# Nanobody substitutions against a Sorangium Roadblock/LAMTOR2 domain-containing protein

Target sequence: MKPQQAPTDVPRDAVGRCLEEAAQGSGVRAVALAGEQGTLLGGAGGEEDLALLAALGAGCADRIAGYAELDELVDVVSGGDDFYATRLTVCDRTFYLASIGARIPRQHKVAAELGKILAPVLSA

Starting nanobody, numbered sequentially along the chain: QLQLVESGGGLVQAGGSMRLSCAASGTISSVLMGWHRQAPGKQRELVAKILVTHTFYDDSVKGRFTISRDNTKNTVYLQMNSLKVEDTAVYYCAAIVFTSDFSRYWGQGTQVTVSS

Modelled complex:
Amino acid sequence: MKPQQAPTDVPRDAVGRCLEEAAQGSGVRAVALAGEQGTLLGGAGGEEDLALLAALGAGCADRIAGYAELDELVDVVSGGDDFYATRLTVCDRTFYLASIGARIPRQHKVAAELGKILAPVLSA
Amino acid sequence: QLQLVESGGGLVQAGGSMRLSCAASGTISSVLMGWHRQAPGKQRELVAKILVTHTFYDDSVKGRFTISRDNTKNTVYLQMNSLKVEDTAVYYCAAIVFTSDFSRYWGQGTQVTVSS
């Protein structure tokens, strides 16, 4: 009997390469894809705490302001740079895309590419 | 609804150590978890918090207390060393769950009493 373990089966390197390619030339310093509960599924960016970025993407993407505790953590992960978070639907599941420096461009295309990467582990 | 249950409190001599545990009823890996305390006659105050790998401590406990967690057991810990009488309080576990209707959950608290 196998419990639901989508994070351990996710091809993190492929997700990271997809996001890195999407970020080229855009001003993005770091980017992370988060699952519905904020778990890091993949990302790109050298020195940034991608797991923290992913968790904050989940915490901030659908929220109106009001969590002072999150503002200081956003400052920590971004180093004072611009922070962006958005909801992304892939294979009829909710994910969150977070980035520092700039918004990831062409997000519908990114979602389609992520769908190719994630479909084998989500639908199986 | 996330449920939080604290344990590990009790009586300890000043200079001693104690570890508090907070067992959560669900996954906490990306939940902002924290410990607060309330001494008699005082307002509840933040002691420590953790999100992923980032930790924060109130100045009064830095160097003495350590927050940590075990995501496989859905449990958050507060290791308290070099305890002082002024650390005497009820300690509460807290959680902010980013994607729920209720943004903050509290445990029922555990008493820590530091005797001189």
């Amino acid at each position: 009997m196998k419990p639901q373990q989508a994070p351990t089966d996710v091809p993190r390197d492929a997700v990271g390469r997809c996001l890195e390619e999407a970020a080229q030339g855009s001003g993005v310093r770091a980017v992370a894809l988060a699952g519905e509960q904020g778990t890091l599924l993949g990302g790109a960016g050298g020195e940034e705490d991608l797991a923290l970025l992913a968790a904050l993407g989940a915490g901030c993407a659908d929220r109106i302001a009001g969590y002072a505790e999150l503002d200081e953590l956003v400052d920590v992960v971004s180093g004072g740079d611009d922070f962006y978070a958005t909801r992304l639907t892939v294979c009829d599941r909710t994910f969150y895309l977070a980035s520092i420096g700039a918004r990831i461009p062409r997000q519908h295309k990114v979602a389609a590419e992520l769908g190719k990467i994630l479909a084998p582990v989500l639908s199986a | 609804q996330l449920q939080l249950v604290e344990s590990g409190g009790g009586l300890v001599q000043a200079g001693g150590s104690m570890r508090l545990s907070c067992a959560a009823s669900g996954t906490i890996s990306s939940v902002l978890m924290g410990w607060h305390r309330q001494a008699p006659g005082k307002q509840r105050e933040l002691v420590a918090k953790i999100l992923v790998t980032h930790t924060f401590y109130d100045d009064s406990v830095k160097g003495r207390f350590t927050i940590s967690r075990d995501n496989t057991k859905n449990t958050v810990y507060l290791q308290m060393n070099s305890l002082k009488v002024e650390d005497t309080a009820v300690y509460y576990c807290a959680a902010i769950v980013f994607t729920s209707d209720f943004s903050r959950y509290w445990g029922q608290g555990t008493q820590v009493t530091v005797s001189s």

All structures and binding effects described here were computed, and none were measured.

## Round 1: Val52 to Ala, Ile96 to Pro, Phe98 to Met

The variant combining Val52 to Ala, Ile96 to Pro and Phe98 to Met was expected to bind more weakly than the start, which remained the running best. Originally, Val52 lay against target Ala51 and Leu52, Ile96 against target Glu69, and Phe98 against target Ala55, Ala58, Gly59 and Leu70. The variant could not be placed reliably, and no single substitution could be blamed.

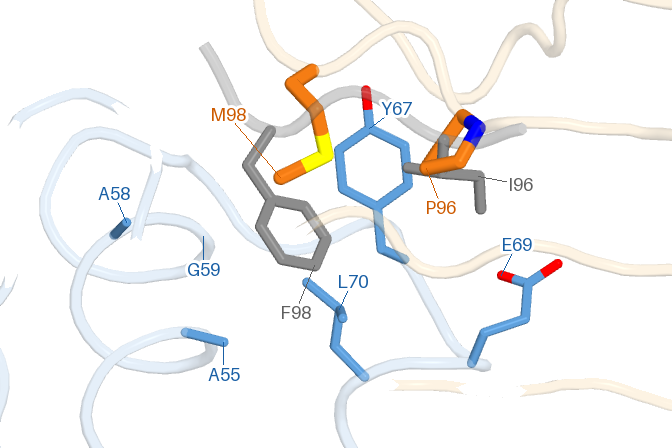
Phe98 to Met and Ile96 to Pro overlaid on the earlier pose near target Ala55, Glu69 and Leu70, with old side chains gray, new ones orange and target residues blue. Dashes in these pictures mark polar contacts in a single prediction; a bond that most other predictions lack is treated as absent in the text.

## Round 2: Phe56 to Met

Per the model, Phe56 to Met probably left affinity about the same, and it was not kept. In CDR2, Phe56 rested on target Glu72, while Met reached both Glu72 and Leu73. Binder His54 shifted from target Leu73 to Leu52, and binder Ser30 lost a hydrogen bond, so gains and losses may have cancelled.

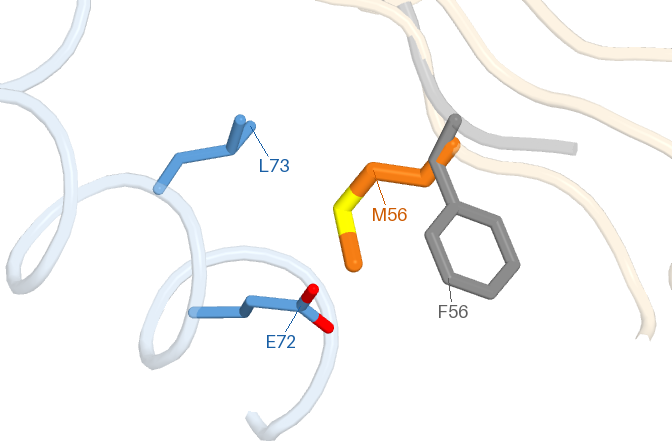
Phe56 to Met beside target Glu72 and Leu73.

## Round 3: Thr99 to Gly

Thr99 to Gly seemed to help predicted binding and was carried forward. This CDR3 threonine had no stable partner, and Gly only grazed target Glu36, Ala58 and Tyr96, while binder Val52 lost touch with target Leu52. Those contacts did not explain the gain, though glycine may have let the loop settle closer.

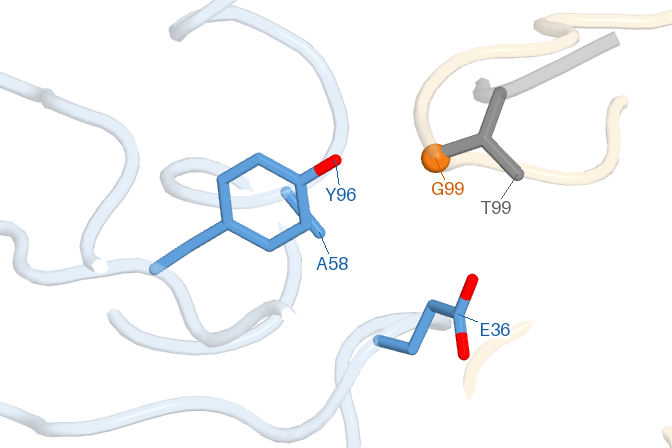
Thr99 to Gly near target Glu36, Ala58 and Tyr96.

## Round 4: Leu32 to Arg

The Leu32 to Arg variant was expected to bind far more weakly than the running best. Leu32, in CDR1, had only brushed target Glu69, Leu70 and Leu73, and the variant had no dependable binding orientation. A long, charged side chain may have fitted poorly beside those leucines, despite the nearby glutamate.

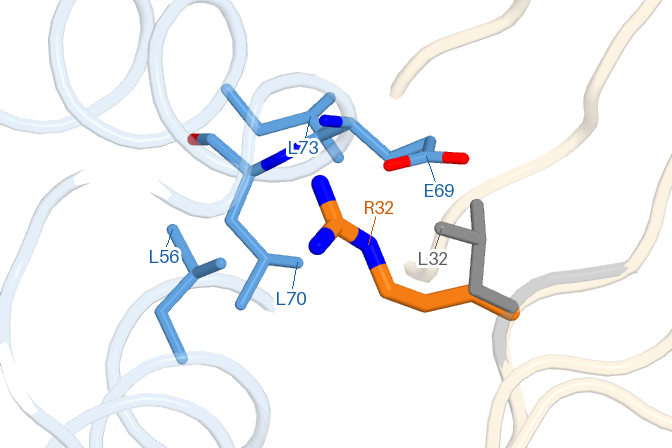
Leu32 to Arg overlaid on the earlier pose near target Glu69, Leu70 and Leu73.

## Round 5: Ile96 to Leu

Per the model, Ile96 to Leu probably boosted affinity greatly, and it joined the running best. This CDR3 position switched from target Glu69 to Tyr67, while binder Leu32 settled against target Glu69. Moving the branch point one carbon outward plausibly gave the hydrophobic side chain a more suitable, aromatic partner.

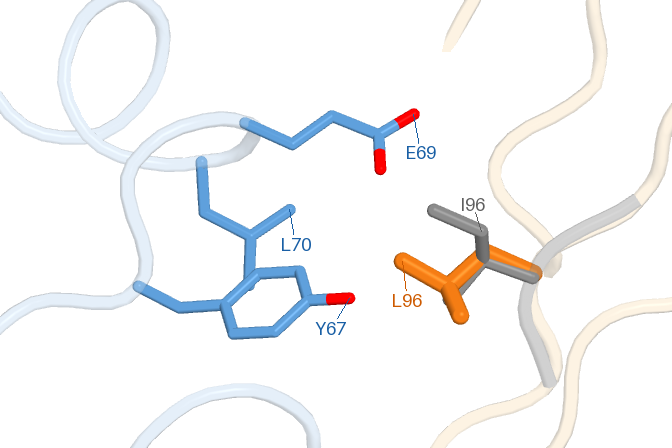
Ile96 to Leu with target Tyr67, Glu69 and Leu70.

## Round 6: Ser100 to Pro

Ser100 to Pro seemed to do little to predicted binding, so Ser stayed. Its CDR3 backbone had hydrogen-bonded to target Tyr96, whereas Pro leaned on target Glu36, apparently an even trade.

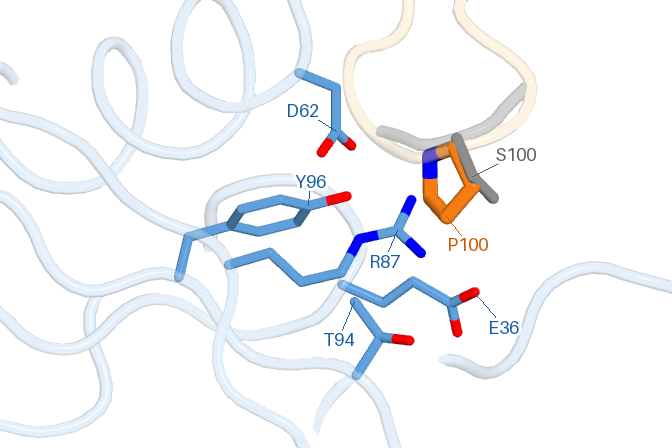
Ser100 to Pro near target Glu36 and Tyr96.

## Round 7: Leu32 to His

With Leu32 to His, much weaker binding was expected than for the running best. His gave up the packing against target Glu69 and only skimmed Leu70 and Leu73. Binder Lys49 lost its hydrogen bond to the target Glu69 backbone and its salt bridge to Glu72, and binder Ser30 lost its bond to target Gly38. The polar ring apparently disturbed the surrounding interface too.

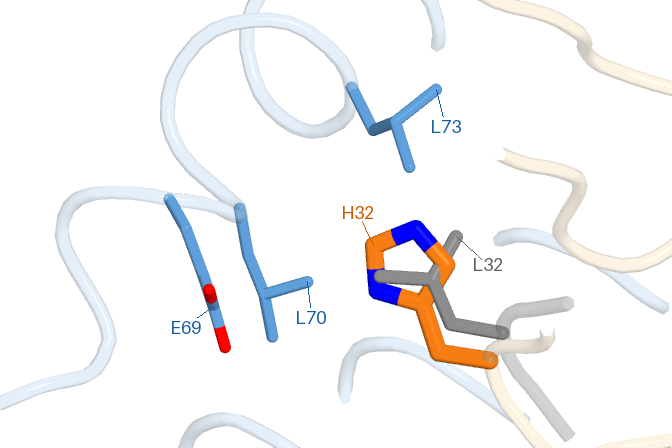
Leu32 to His beside target Glu69, Leu70 and Leu73.

## Round 8: Arg104 to Ile

The model indicated that Arg104 to Ile probably lowered affinity sharply. The CDR3 arginine had formed a salt bridge with target Glu69, whereas Ile found no lasting contact. Binder Leu32 also came off that glutamate, suggesting that the charge pair helped hold this region together.

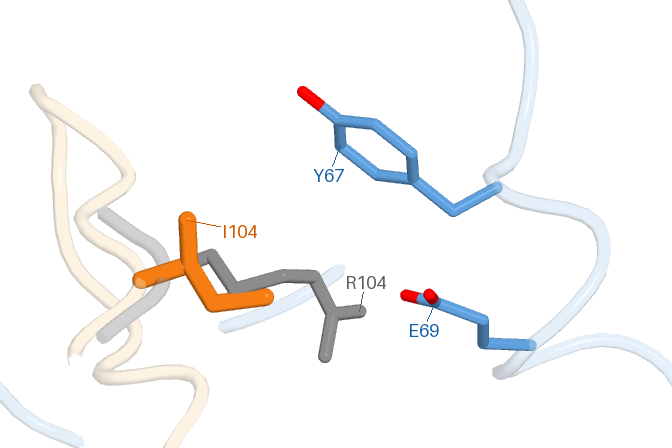
Arg104 to Ile near target Tyr67 and Glu69.

## Round 9: Phe98 to Leu

Phe98 to Leu seemed to make no real difference to computed binding, and Phe stayed. Leu covered the same target residues, Ala55, Ala58, Gly59 and Leu70, so this nonpolar patch apparently did not require an aromatic ring.

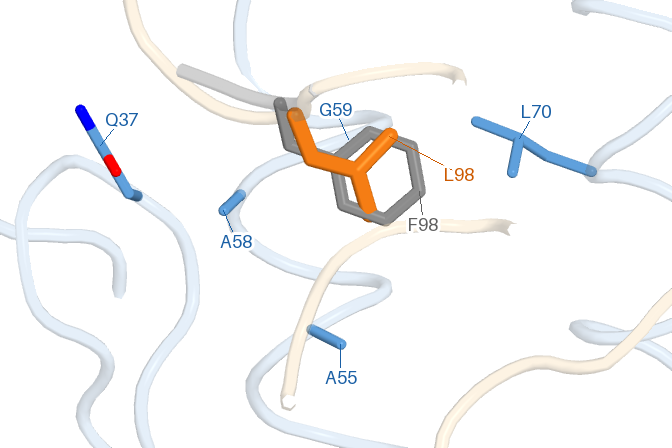
Phe98 to Leu with target Ala55, Ala58, Gly59 and Leu70.

## Round 10: Phe56 to Lys

The Phe56 to Lys variant was expected to bind about as tightly as the running best and was not adopted. Lys still lay against target Glu72 and added a salt bridge to it, while binder Phe102 reached target Leu70. Binder Lys49 already paired with that glutamate, so another charge may have added little.

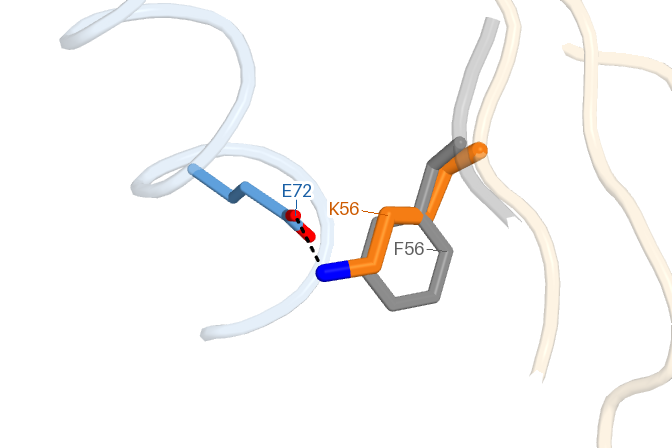
Phe56 to Lys beside target Glu72.

## Round 11: Ser30 to Gly

Per the model, Ser30 to Gly probably cost a great deal of affinity. In CDR1, Ser had sat against target Gly38 and hydrogen-bonded to the backbone of Gly38 and Thr39. Gly made only glancing contact with target Gln37 and Gly38, suggesting that this loop needed a polar side chain opposite it.

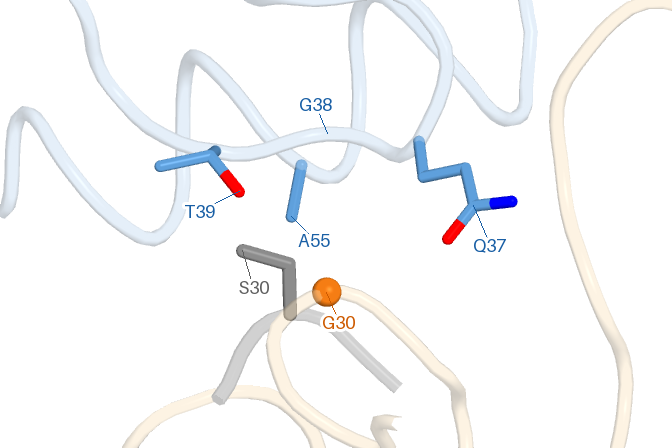
Ser30 to Gly near target Gln37, Gly38 and Thr39.

## Round 12: Leu32 to Asn, Gly99 to Tyr, Phe102 to Met

Together, Leu32 to Asn, Gly99 to Tyr and Phe102 to Met seemed to hurt predicted binding badly. In the running best, Leu32 touched target Glu69, Gly99 made a backbone-to-backbone hydrogen bond with target Ala58, and Phe102 covered target Gly59, Arg63 and Tyr67. No trustworthy complex emerged for the variant. Tyr may have crowded the close backbone approach, but its effect was not isolated.

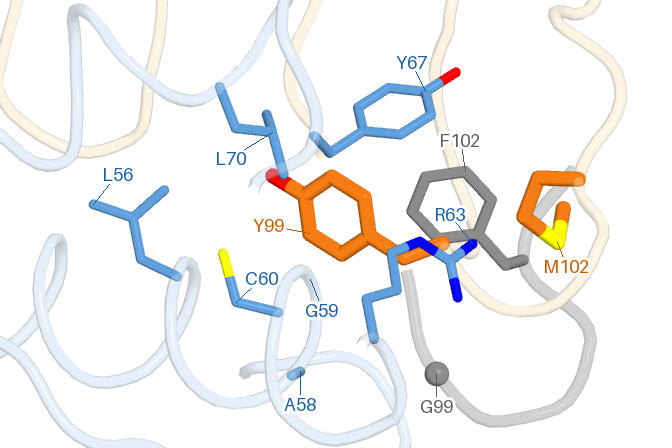
Gly99 to Tyr and Phe102 to Met overlaid on the earlier pose near target Ala58, Gly59, Arg63 and Tyr67.

## Round 13: Ser30 to Asn, Val52 to Leu, Ser100 to Pro

The variant with Ser30 to Asn, Val52 to Leu and Ser100 to Pro was expected to bind more tightly, and it became the running best. Asn30 stayed against target Gly38 and replaced serine's bonds to the loop backbone with a hydrogen bond to Thr39. Binder Leu52 reached target Ala51 and Leu52, where Val had met only Ala51. Pro100 exchanged a hydrogen bond to target Tyr96 for packing against Glu36 and Tyr96.

Meanwhile, binder Leu51 lost contact with target Leu56, and binder Thr53 its bond to target Asp49. Broader packing may have outweighed these losses, but Pro100 alone had been neutral and neither of the others was tested separately.

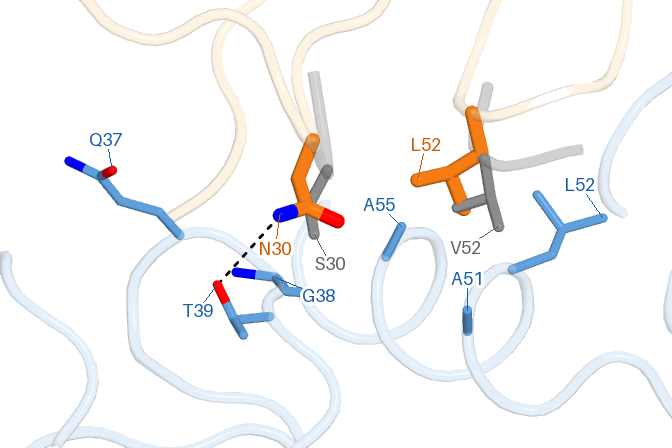
Ser30 to Asn and Val52 to Leu with target Gly38, Thr39, Ala51 and Leu52.

## Round 14: Thr27 to Ile, Leu32 to Tyr, Arg104 to Phe

Per the model, Thr27 to Ile, Leu32 to Tyr and Arg104 to Phe together probably lowered affinity steeply. Position 27 lost a faint contact with target Gln37, while Tyr32 kept target Glu69 and added Leu70. Phe104 lay against target Tyr67 and Glu69 but could not form arginine's salt bridge. That loss echoed round 8, though the other substitutions may have contributed.

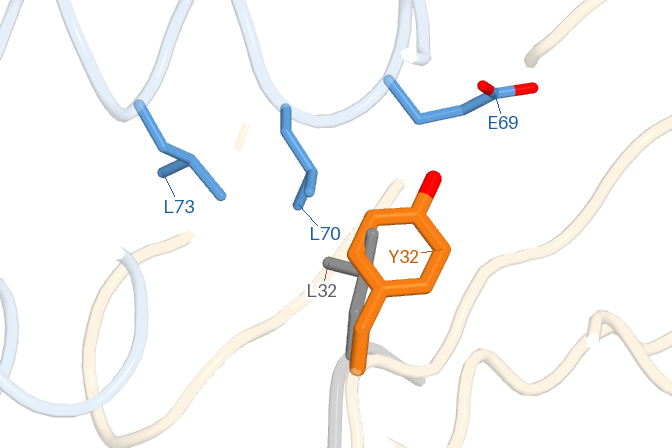
Leu32 to Tyr beside target Glu69, Leu70 and Leu73.

## Round 15: Lys49 to Asn, Leu51 to Tyr, Arg104 to Tyr

Combining Lys49 to Asn, Leu51 to Tyr and Arg104 to Tyr seemed to hurt modelled binding severely. Asn49 touched target Glu69, and Tyr104 hydrogen-bonded to it while resting on target Tyr67, but the salt bridges to Glu72 and Glu69 were gone. Tyr51 kept target Leu52 and traded Leu73 for Ala55, while binder Asn30 left the target loop. New packing by binder Leu32 and Leu46 apparently could not offset the combined losses.

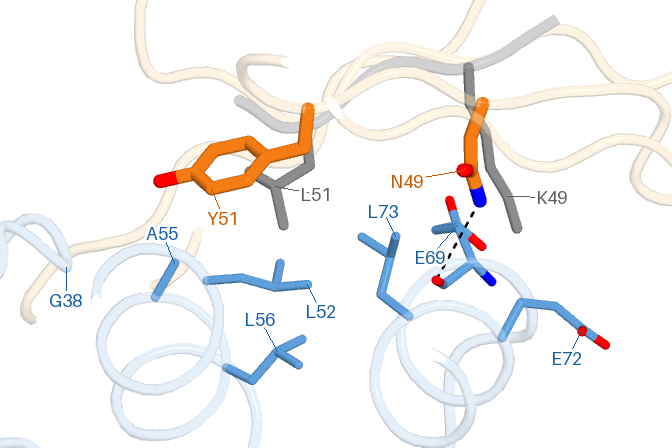
Leu51 to Tyr and Lys49 to Asn with target Leu52, Ala55, Glu69 and Glu72.

## Round 16: Phe98 to Ile

The Phe98 to Ile variant was expected to bind far more weakly than the running best. Ile retained target Ala58 and Gly59 but lost Ala55 and Leu70, and binder Asn30 swapped packing on target Gly38 for a hydrogen bond to the Gln37 backbone. Since Leu had spanned the whole patch in an earlier design, branching next to the backbone was the likelier problem than size.

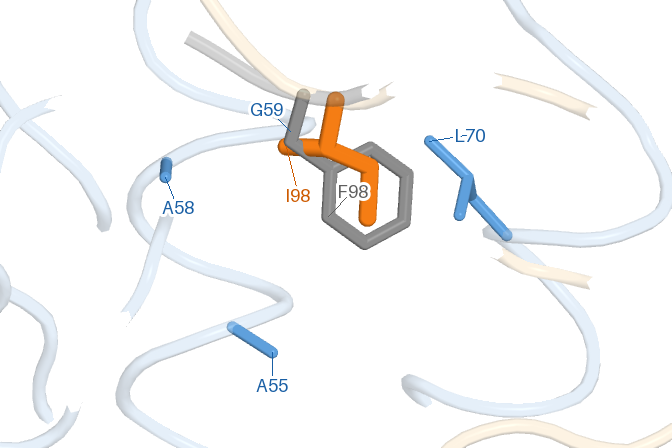
Phe98 to Ile with target Ala55, Ala58, Gly59 and Leu70.

## The overall best and what the predictions favor

The round 13 design ranked highest, with predicted binding far better than the start. It carried Ser30 to Asn, Val52 to Leu, Ile96 to Leu, Thr99 to Gly and Ser100 to Pro.

Final sequence: QLQLVESGGGLVQAGGSMRLSCAASGTISNVLMGWHRQAPGKQRELVAKILLTHTFYDDSVKGRFTISRDNTKNTVYLQMNSLKVEDTAVYYCAALVFGPDFSRYWGQGTQVTVSS

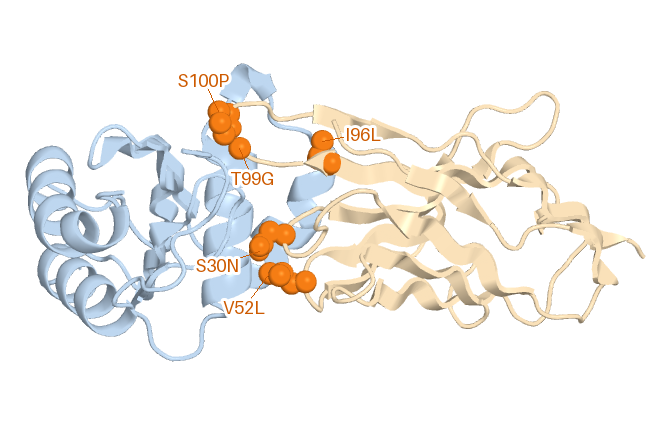
The whole final complex, with the target pale blue, the binder pale orange and side chains differing from the start as orange spheres.

The predictions favor nonpolar side chains of particular shapes: Leu96 against target Tyr67, Phe or Leu at 98 spanning target Ala55 and Leu70, and Leu32 beside target Glu69. Binder leucines at 51 and 52 covered the patch around target Leu52, although neither was tested alone.

They also favor Arg104 and probably Lys49 opposite target Glu69 and Glu72, a small hydrogen-bonding residue at 30 facing the target's Gly38 loop, and Gly99 close to target Ala58. Binder positions 56 and 100 tolerated the changes tried. The predictions argue against charged or polar residues at 32, Ile at 98, Gly at 30, and giving up the positive charge at 104.